The target is methylated-DNA--[protein]-cysteine S-methyltransferase from unclassified Candidatus Omnitrophota.

Target sequence: MSWQRGFTLTLKKREVKKLIKDLSPFEQKVLLKVMEIPLGETRSYKWVANAIGKPGNIRQVARALSKNPYPLIIPCHRVIRSDGNPGGYILGEEAKRFLLDLEKRVKSVIIGECNKRRKNARRIRKENSGTGGKI

Starting nanobody, numbered sequentially along the chain: QVQLVESGGGLVQAGGSLRLSCVVSGSYSNDNLIGWYRQAPGKQRELVAAIFEDGPTYYVDSVKGRFTISKDNAKKTVYLQMNSLKPEDTADYFCNLQNLLVPYAAVWGQGTQVTVSS

Backbone model:
Amino acid sequence: MSWQRGFTLTLKKREVKKLIKDLSPFEQKVLLKVMEIPLGETRSYKWVANAIGKPGNIRQVARALSKNPYPLIIPCHRVIRSDGNPGGYILGEEAKRFLLDLEKRVKSVIIGECNKRRKNARRIRKENSGTGGKI
Amino acid sequence: QVQLVESGGGLVQAGGSLRLSCVVSGSYSNDNLIGWYRQAPGKQRELVAAIFEDGPTYYVDSVKGRFTISKDNAKKTVYLQMNSLKPEDTADYFCNLQNLLVPYAAVWGQGTQVTVSS
């Protein structure tokens, strides 16, 4: 059975810029900065405002995130209030809480797989002294 | 590799129904996020609905009560049941998959056209 054809797209910053080009320059800055937040981590709206050089614009940051056209791709769910409350989300607060918990679980699995690969590489290196045998 | 194949689009009268399918090939964990997006001519692509793993479903307000996303794990298929269709639902519909275990592997299907005539 042949492989079904589709396309795989890993979005780079340049490609995200094209996707959001119709948003204001401020909104684009906010969304692009949010792309830098790693999976399983969160930042505050205040952090985002400071990171784009606009420390007084916290409400404007929240407004910009609400206009995110690609919420599963541009991870606006990773921005929460300073008190730890998730805040709003286009799919609702329950979706945001679920997604944040899911990312913590995925991060734990990624860390575990990396440790297994390091252990396996060391064991394979130790085992690379094999000799040919004869009957 | 994960691949997506969409189907089920077509021409339908206002008030009608369509069921879109997104068949996911390849085998990954249940950490996949699958969403339906749509793009009308001259408009930006927008999220419509999402299903997280084997878990809950979520919708944008404009389709709540009319659209239902569901999953058949045995067939590796995600569906979008669209009821009470309106002309403003006319768009290309795209399935998107993010595999959270492979964070750079966001996959799109090729899209399926839905046209709702009045």

All structures and binding outcomes here are computed predictions, untested by experiment.

## Variant 1: V102L and A106W

Both swaps lie in the binder's CDR3 loop, where Val102 has no steady contact and Ala106 forms a backbone hydrogen bond with target Leu9. This variant is predicted to perform far better than the starting design and becomes the incumbent, the base for further swaps.

The pose shifts, and Trp106 settles against target Lys12, Glu15, Val16 and Ile73, hydrogen bonding to Glu15. Its large ring probably covers surface that alanine cannot reach. Binder Leu102 finds no partner, although its contribution cannot be separated.

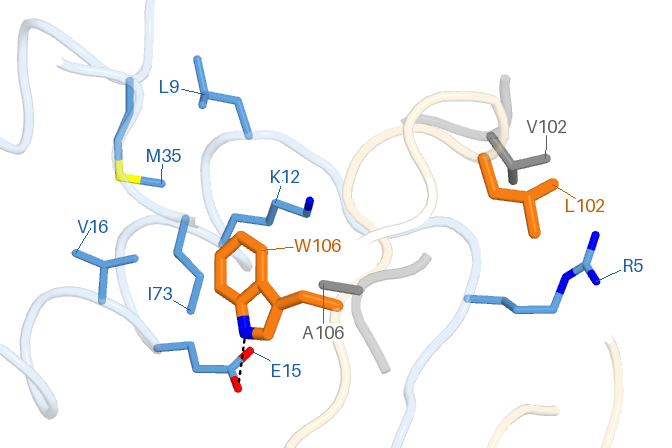
A106W and V102L, with old side chains gray, new ones orange, and target residues, including Lys12, Glu15, Val16 and Ile73, blue. Each close-up shows one of several predicted models, with close polar atoms joined by dashes; only those that persist from model to model count as bonds in the text.

## Variant 2: F52K, L101A and A105V

Phe52 in CDR2 rests on target Leu72, Phe98 and Leu99. In CDR3, Leu101 meets target Ile110 and Ala105 grazes target Lys12. Next to the incumbent, this variant is predicted to bind far worse.

No reliable pose emerges. A charged lysine in a hydrophobic patch is a plausible cause, though the other swaps may contribute.

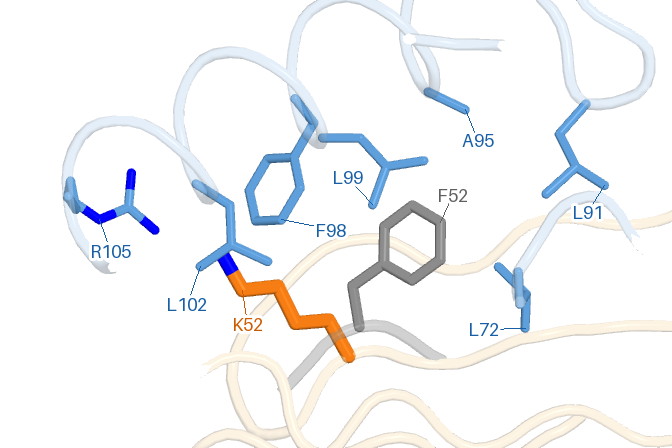
F52K laid onto the incumbent's pose, near target Leu72, Phe98 and Leu99.

## Variant 3: I34T and Y58F

Ile34 in CDR1 brushes target Leu72, while Tyr58 in CDR2 lies against target Leu91, Glu94 and Ala95. The modelled bond with the target is stronger than in the incumbent, so both swaps are kept.

Thr34 remains marginal, while Phe58 retains the tyrosine's contacts and adds target Phe98. Losing the hydroxyl may suit this largely nonpolar patch.

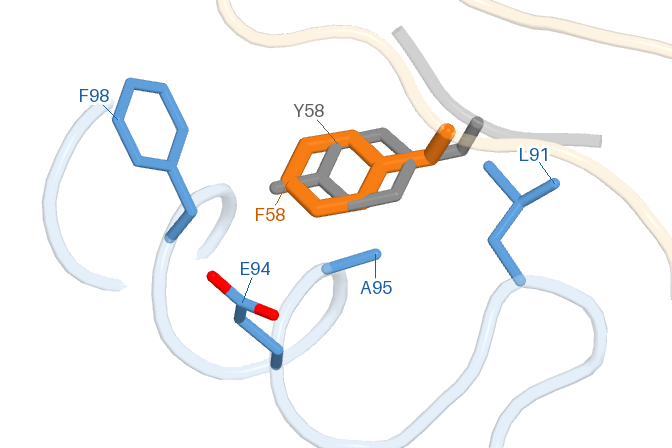
Y58F beside target Leu91, Glu94, Ala95 and Phe98.

## Variant 4: L33Y and A50K

Leu33 in CDR1 contacts target Leu99, and Ala50 in CDR2 contacts target Leu72. Under these swaps, predicted affinity goes down sharply.

The binder cannot be placed with confidence. Both replacements are larger and may crowd the target's leucines, with lysine also risking a buried charge.

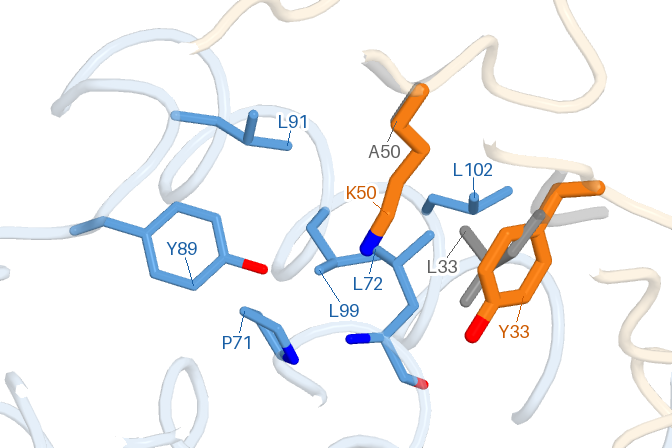
A50K and L33Y laid onto the incumbent's pose, near target Leu72 and Leu99.

## Variant 5: L100D and Y104S

In CDR3, Leu100 nestles among target Leu39, Leu102 and Val106. Binder Tyr104 covers target Thr8, Leu9 and Lys12, with a backbone hydrogen bond to the lysine. Were the binder to take on these swaps, the expected result would be a large loss of binding.

The pose shifts, neither new residue holds a contact, and binder Leu101 leaves target Ile110. Short polar side chains probably cannot replace the lost packing.

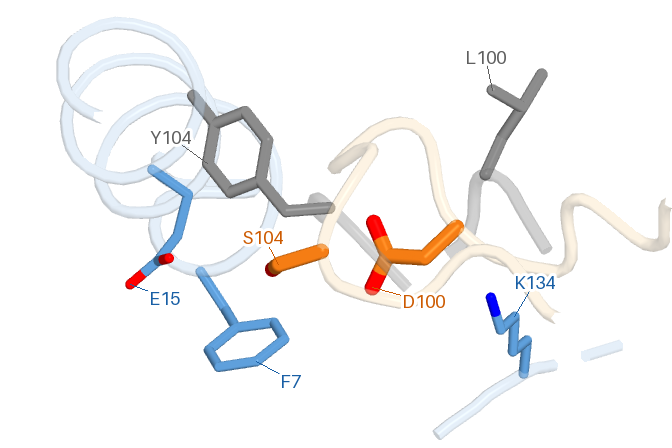
Y104S and L100D, with the old binder laid onto the new pose and target Phe7, Glu15 and Lys134 drawn.

## Variant 6: N96G, L101D and Y104R

Within CDR3, Asn96 grazes target Ile73, Leu101 meets target Val106 and Ile110, and Tyr104 covers target Thr8, Leu9 and Lys12. These swaps make predicted binding much weaker.

In a shifted pose, Gly96 and Asp101 lack steady partners, and Arg104 only skims target Leu39, Val106 and Ile110. Binder Trp106 loses target Lys12 and Val16, suggesting that the disturbance spreads along the loop.

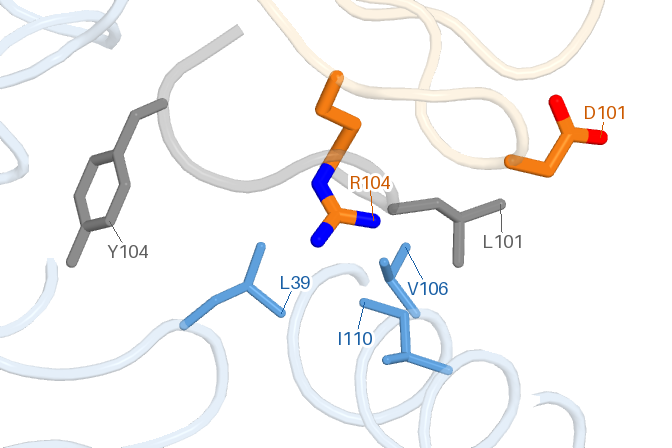
Y104R and L101D, with the old binder laid onto the new pose, near target Leu39, Val106 and Ile110.

## Variant 7: P56E and W106R

Pro56 in CDR2 leans on target Phe98, and binder Trp106 on target Lys12, Val16 and Ile73. Against the target, this variant is predicted to perform far worse than the incumbent.

There is no dependable pose to inspect. Both swaps bring charge to nonpolar contacts, and arginine may also repel target Lys12.

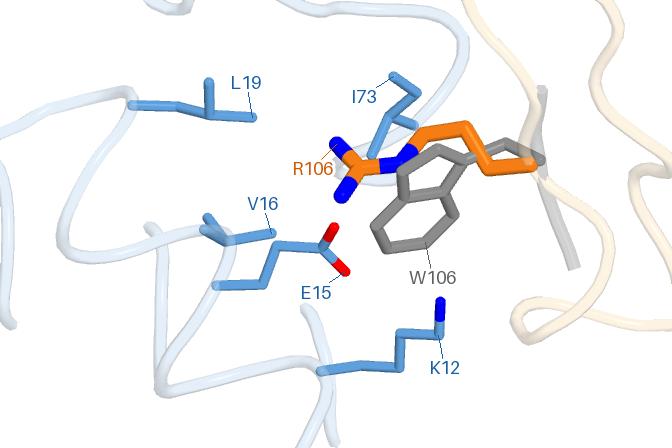
W106R laid onto the incumbent's pose, near target Lys12, Val16 and Ile73.

## Variant 8: T34M and F58Y

Binder Thr34 brushes target Leu72, while Phe58 contacts target Leu91, Glu94, Ala95 and Phe98. Next to the incumbent, this variant is expected to bind far worse.

Met34 stays marginal, Tyr58 loses target Phe98, and binder Leu101 loses target Ile110. This fits a preference for phenylalanine, but position 34 changes here as in variant 3, and the modest contact differences hardly explain so large a drop.

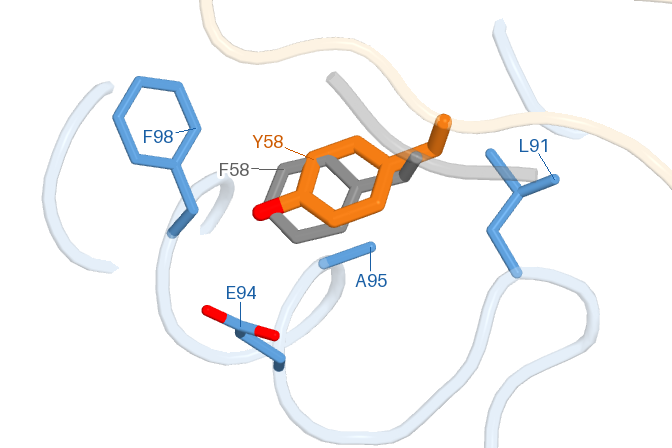
F58Y beside target Leu91, Glu94, Ala95 and Phe98.

## Variant 9: P56S, F58I and W106S

Binder Pro56 and Phe58 share target Phe98, while Trp106 spans target Lys12, Val16 and Ile73. In this variant, the computed bond with the target is far weaker than in the incumbent.

No convincing pose is found. Removing two aromatic rings probably weakens separate parts of the interface at once.

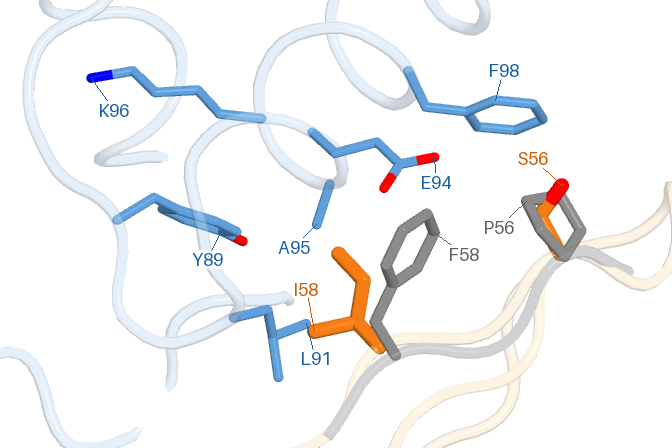
F58I and P56S laid onto the incumbent's pose, near target Leu91, Ala95 and Phe98.

## Variant 10: F52Y, F58L and L100F

Binder Phe52 and Phe58 both cover target Ala95 and Phe98, and Leu100 meets target Leu39, Leu102 and Val106. Under these swaps, predicted affinity falls steeply.

Phe100 keeps the same partners, but the pose shifts: Tyr52 moves to target Leu102 and Val106, and Leu58 to target Phe98 and Leu99. Shape seems to matter here as well as hydrophobicity.

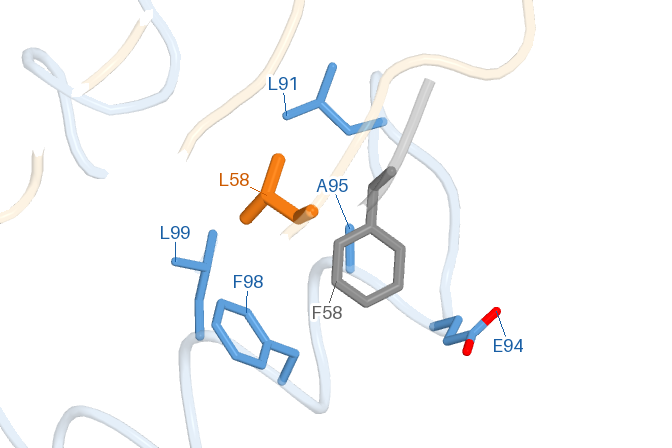
F58L with target Leu91, Ala95, Phe98 and Leu99.

## Variant 11: D31F, P103G and Y104E

Asp31 in CDR1 has no steady partner. In CDR3, Pro103 grazes target Thr8, and Tyr104 covers target Thr8, Leu9 and Lys12. Taking on these swaps brings a predicted improvement in binding, and the variant becomes the incumbent.

Phe31 reaches target Val106 and Val109, and Gly103 makes a backbone hydrogen bond to target Lys12. Glu104 forms salt bridges with target Lys12 and Arg78 while resting on target Leu39. Binder Val2, Asn99 and Leu102 also gather around target Trp3. Added packing, paired charges and a more flexible loop may all help.

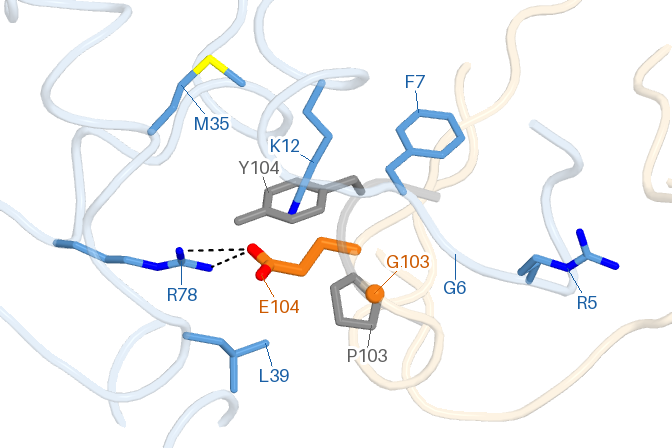
Y104E and P103G near target Lys12, Leu39 and Arg78.

## Variant 12: F31N, A50S and E104D

Binder Phe31 covers target Val106 and Val109, Ala50 meets target Leu72, and Glu104 bridges target Lys12 and Arg78. The swaps make modelled binding much weaker.

Ser50 keeps its contact, but Asn31 only brushes target Val106, and Asp104 pairs with target Arg78 alone. Aspartate may be too short to serve both charges, and losing the ring probably adds to the cost.

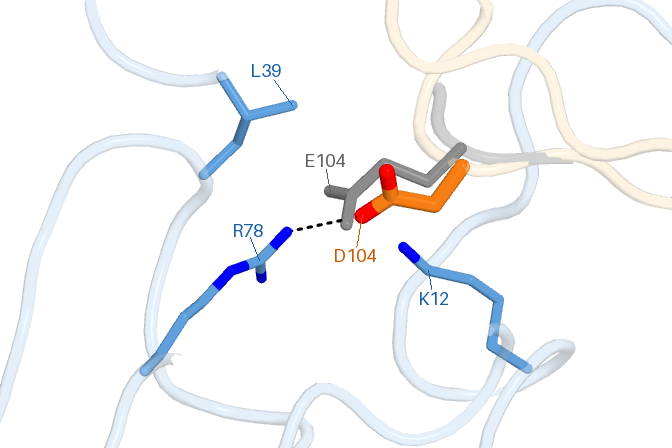
E104D with target Lys12, Leu39 and Arg78.

## Variant 13: N32W and N99Y

Asn32 in CDR1 lightly touches target Trp3, against which Asn99 in CDR3 packs. This variant is predicted to perform worse than the incumbent.

Trp32 finds no lasting partner, Tyr99 merely skims target Gln4 and Phe7, and binder Val2 loses target Trp3. The larger rings may disrupt the fit around that tryptophan.

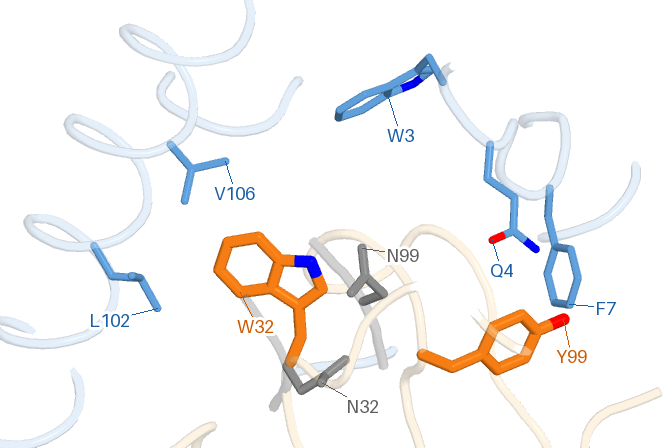
N99Y and N32W with target Trp3, Gln4 and Phe7.

## Variant 14: S27T, N96F and W106M

Ser27 in CDR1 grazes target Trp3. Binder Asn96 meets target Ile73, and Trp106 spans target Phe7, Lys12, Val16 and Ile73. Next to the incumbent, this variant is computed to bind far worse.

The pose shifts, Thr27 sits free, and Phe96 contacts target Leu72. Met106 keeps only target Ile73 and makes the backbone bond to target Leu9 seen with alanine. A flexible chain apparently substitutes poorly for the broad ring, though the swap is not tested alone.

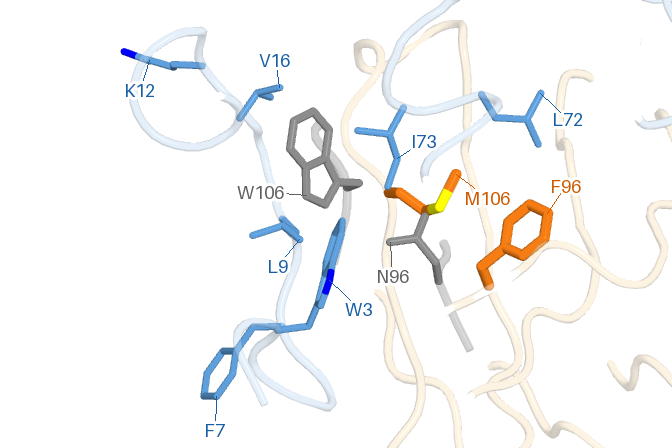
W106M and N96F with target Leu9, Val16, Leu72 and Ile73.

## Variant 15: G35Y and Y59R

Gly35 in CDR1 and Tyr59 in CDR2 lightly touch target Leu72 and Leu91, respectively. The predicted bond with the target is weaker than in the incumbent.

Arg59 stays peripheral. Tyr35 gains target Leu72 and Ile73, but the binder's framework suffers: Leu47 loses target Leu72, and Gln44 its hydrogen bond to target Tyr70. The new ring may displace more than it adds.

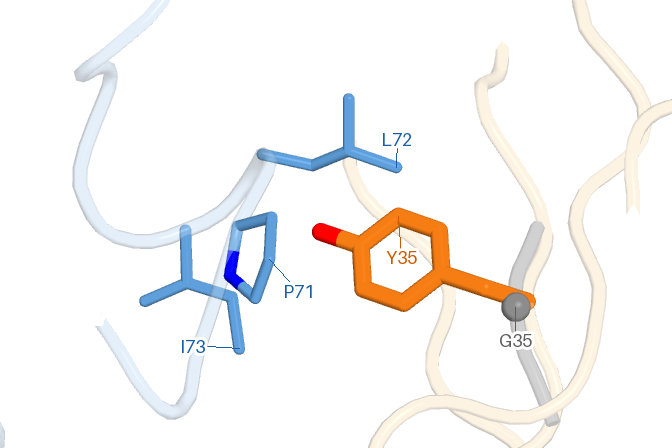
G35Y beside target Pro71, Leu72 and Ile73.

## Variant 16: P56S, Y59G and E104L

Binder Pro56 rests on target Phe98, Tyr59 brushes target Leu91, and Glu104 pairs with target Lys12 and Arg78. Under these swaps, expected affinity drops sharply.

Ser56 keeps its contact in a shifted pose, Gly59 has none, and Leu104 only grazes target Thr10. Losing both salt bridges is a likely cause, and a new one between binder Asp54 and target Arg105 does not compensate.

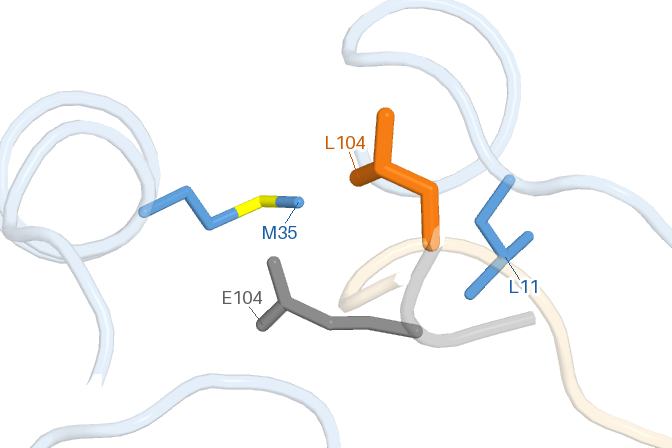
E104L, with the old binder laid onto the new pose and target Leu11 and Met35 drawn.

## Variant 17: L100M and G103W

Binder Leu100 sits among target Leu39, Leu102 and Val106, while Gly103 has a backbone hydrogen bond to target Lys12. Were the binder to adopt these swaps, the predicted result would be a loss of binding.

Trp103 preserves the hydrogen bond, but Met100 moves to target Glu103, and binder Phe52 loses target Leu72 and Ala95. Branched leucine may fit its hydrophobic site better than methionine does.

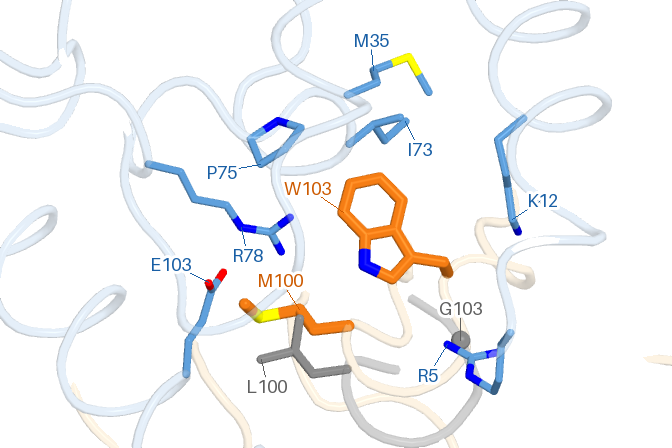
L100M and G103W with target Lys12, Arg78 and Glu103.

## What the predictions favor

The best design is variant 11, which carries D31F, I34T, Y58F, V102L, P103G, Y104E and A106W. Its interface is modelled with confidence, and it is predicted to bind far better than the start.

Final sequence: QVQLVESGGGLVQAGGSLRLSCVVSGSYSNFNLTGWYRQAPGKQRELVAAIFEDGPTFYVDSVKGRFTISKDNAKKTVYLQMNSLKPEDTADYFCNLQNLLLGEAWVWGQGTQVTVSS

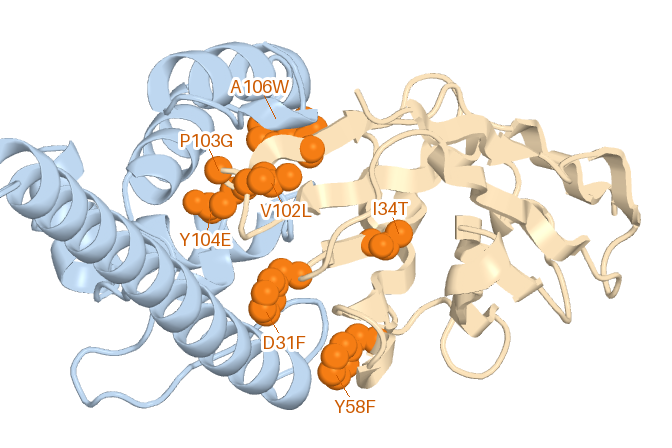
The final complex, with the target pale blue, the binder pale orange and side chains that differ from the start as orange spheres.

Because swaps always come in groups, preferences at single positions remain inferences. The predictions favor a broad hydrophobic interface: Trp106 against target Phe7, Val16 and Ile73; Phe52 and Phe58 around target Ala95; and Phe31, Leu100 and Leu101 along the target helix from Leu102 to Ile110. The binder's framework holds target Tyr70, while CDR3 surrounds target Trp3. Charge is favored where it has partners, with glutamate at binder position 104 long enough to reach both target Lys12 and Arg78.

The predictions disfavor charge at the binder's nonpolar contacts (positions 50, 52, 56, 100, 101 and 106), smaller replacements for Trp106, and bulky rings at positions 32, 33, 35, 96 and 99, where added size seems to cost existing contacts.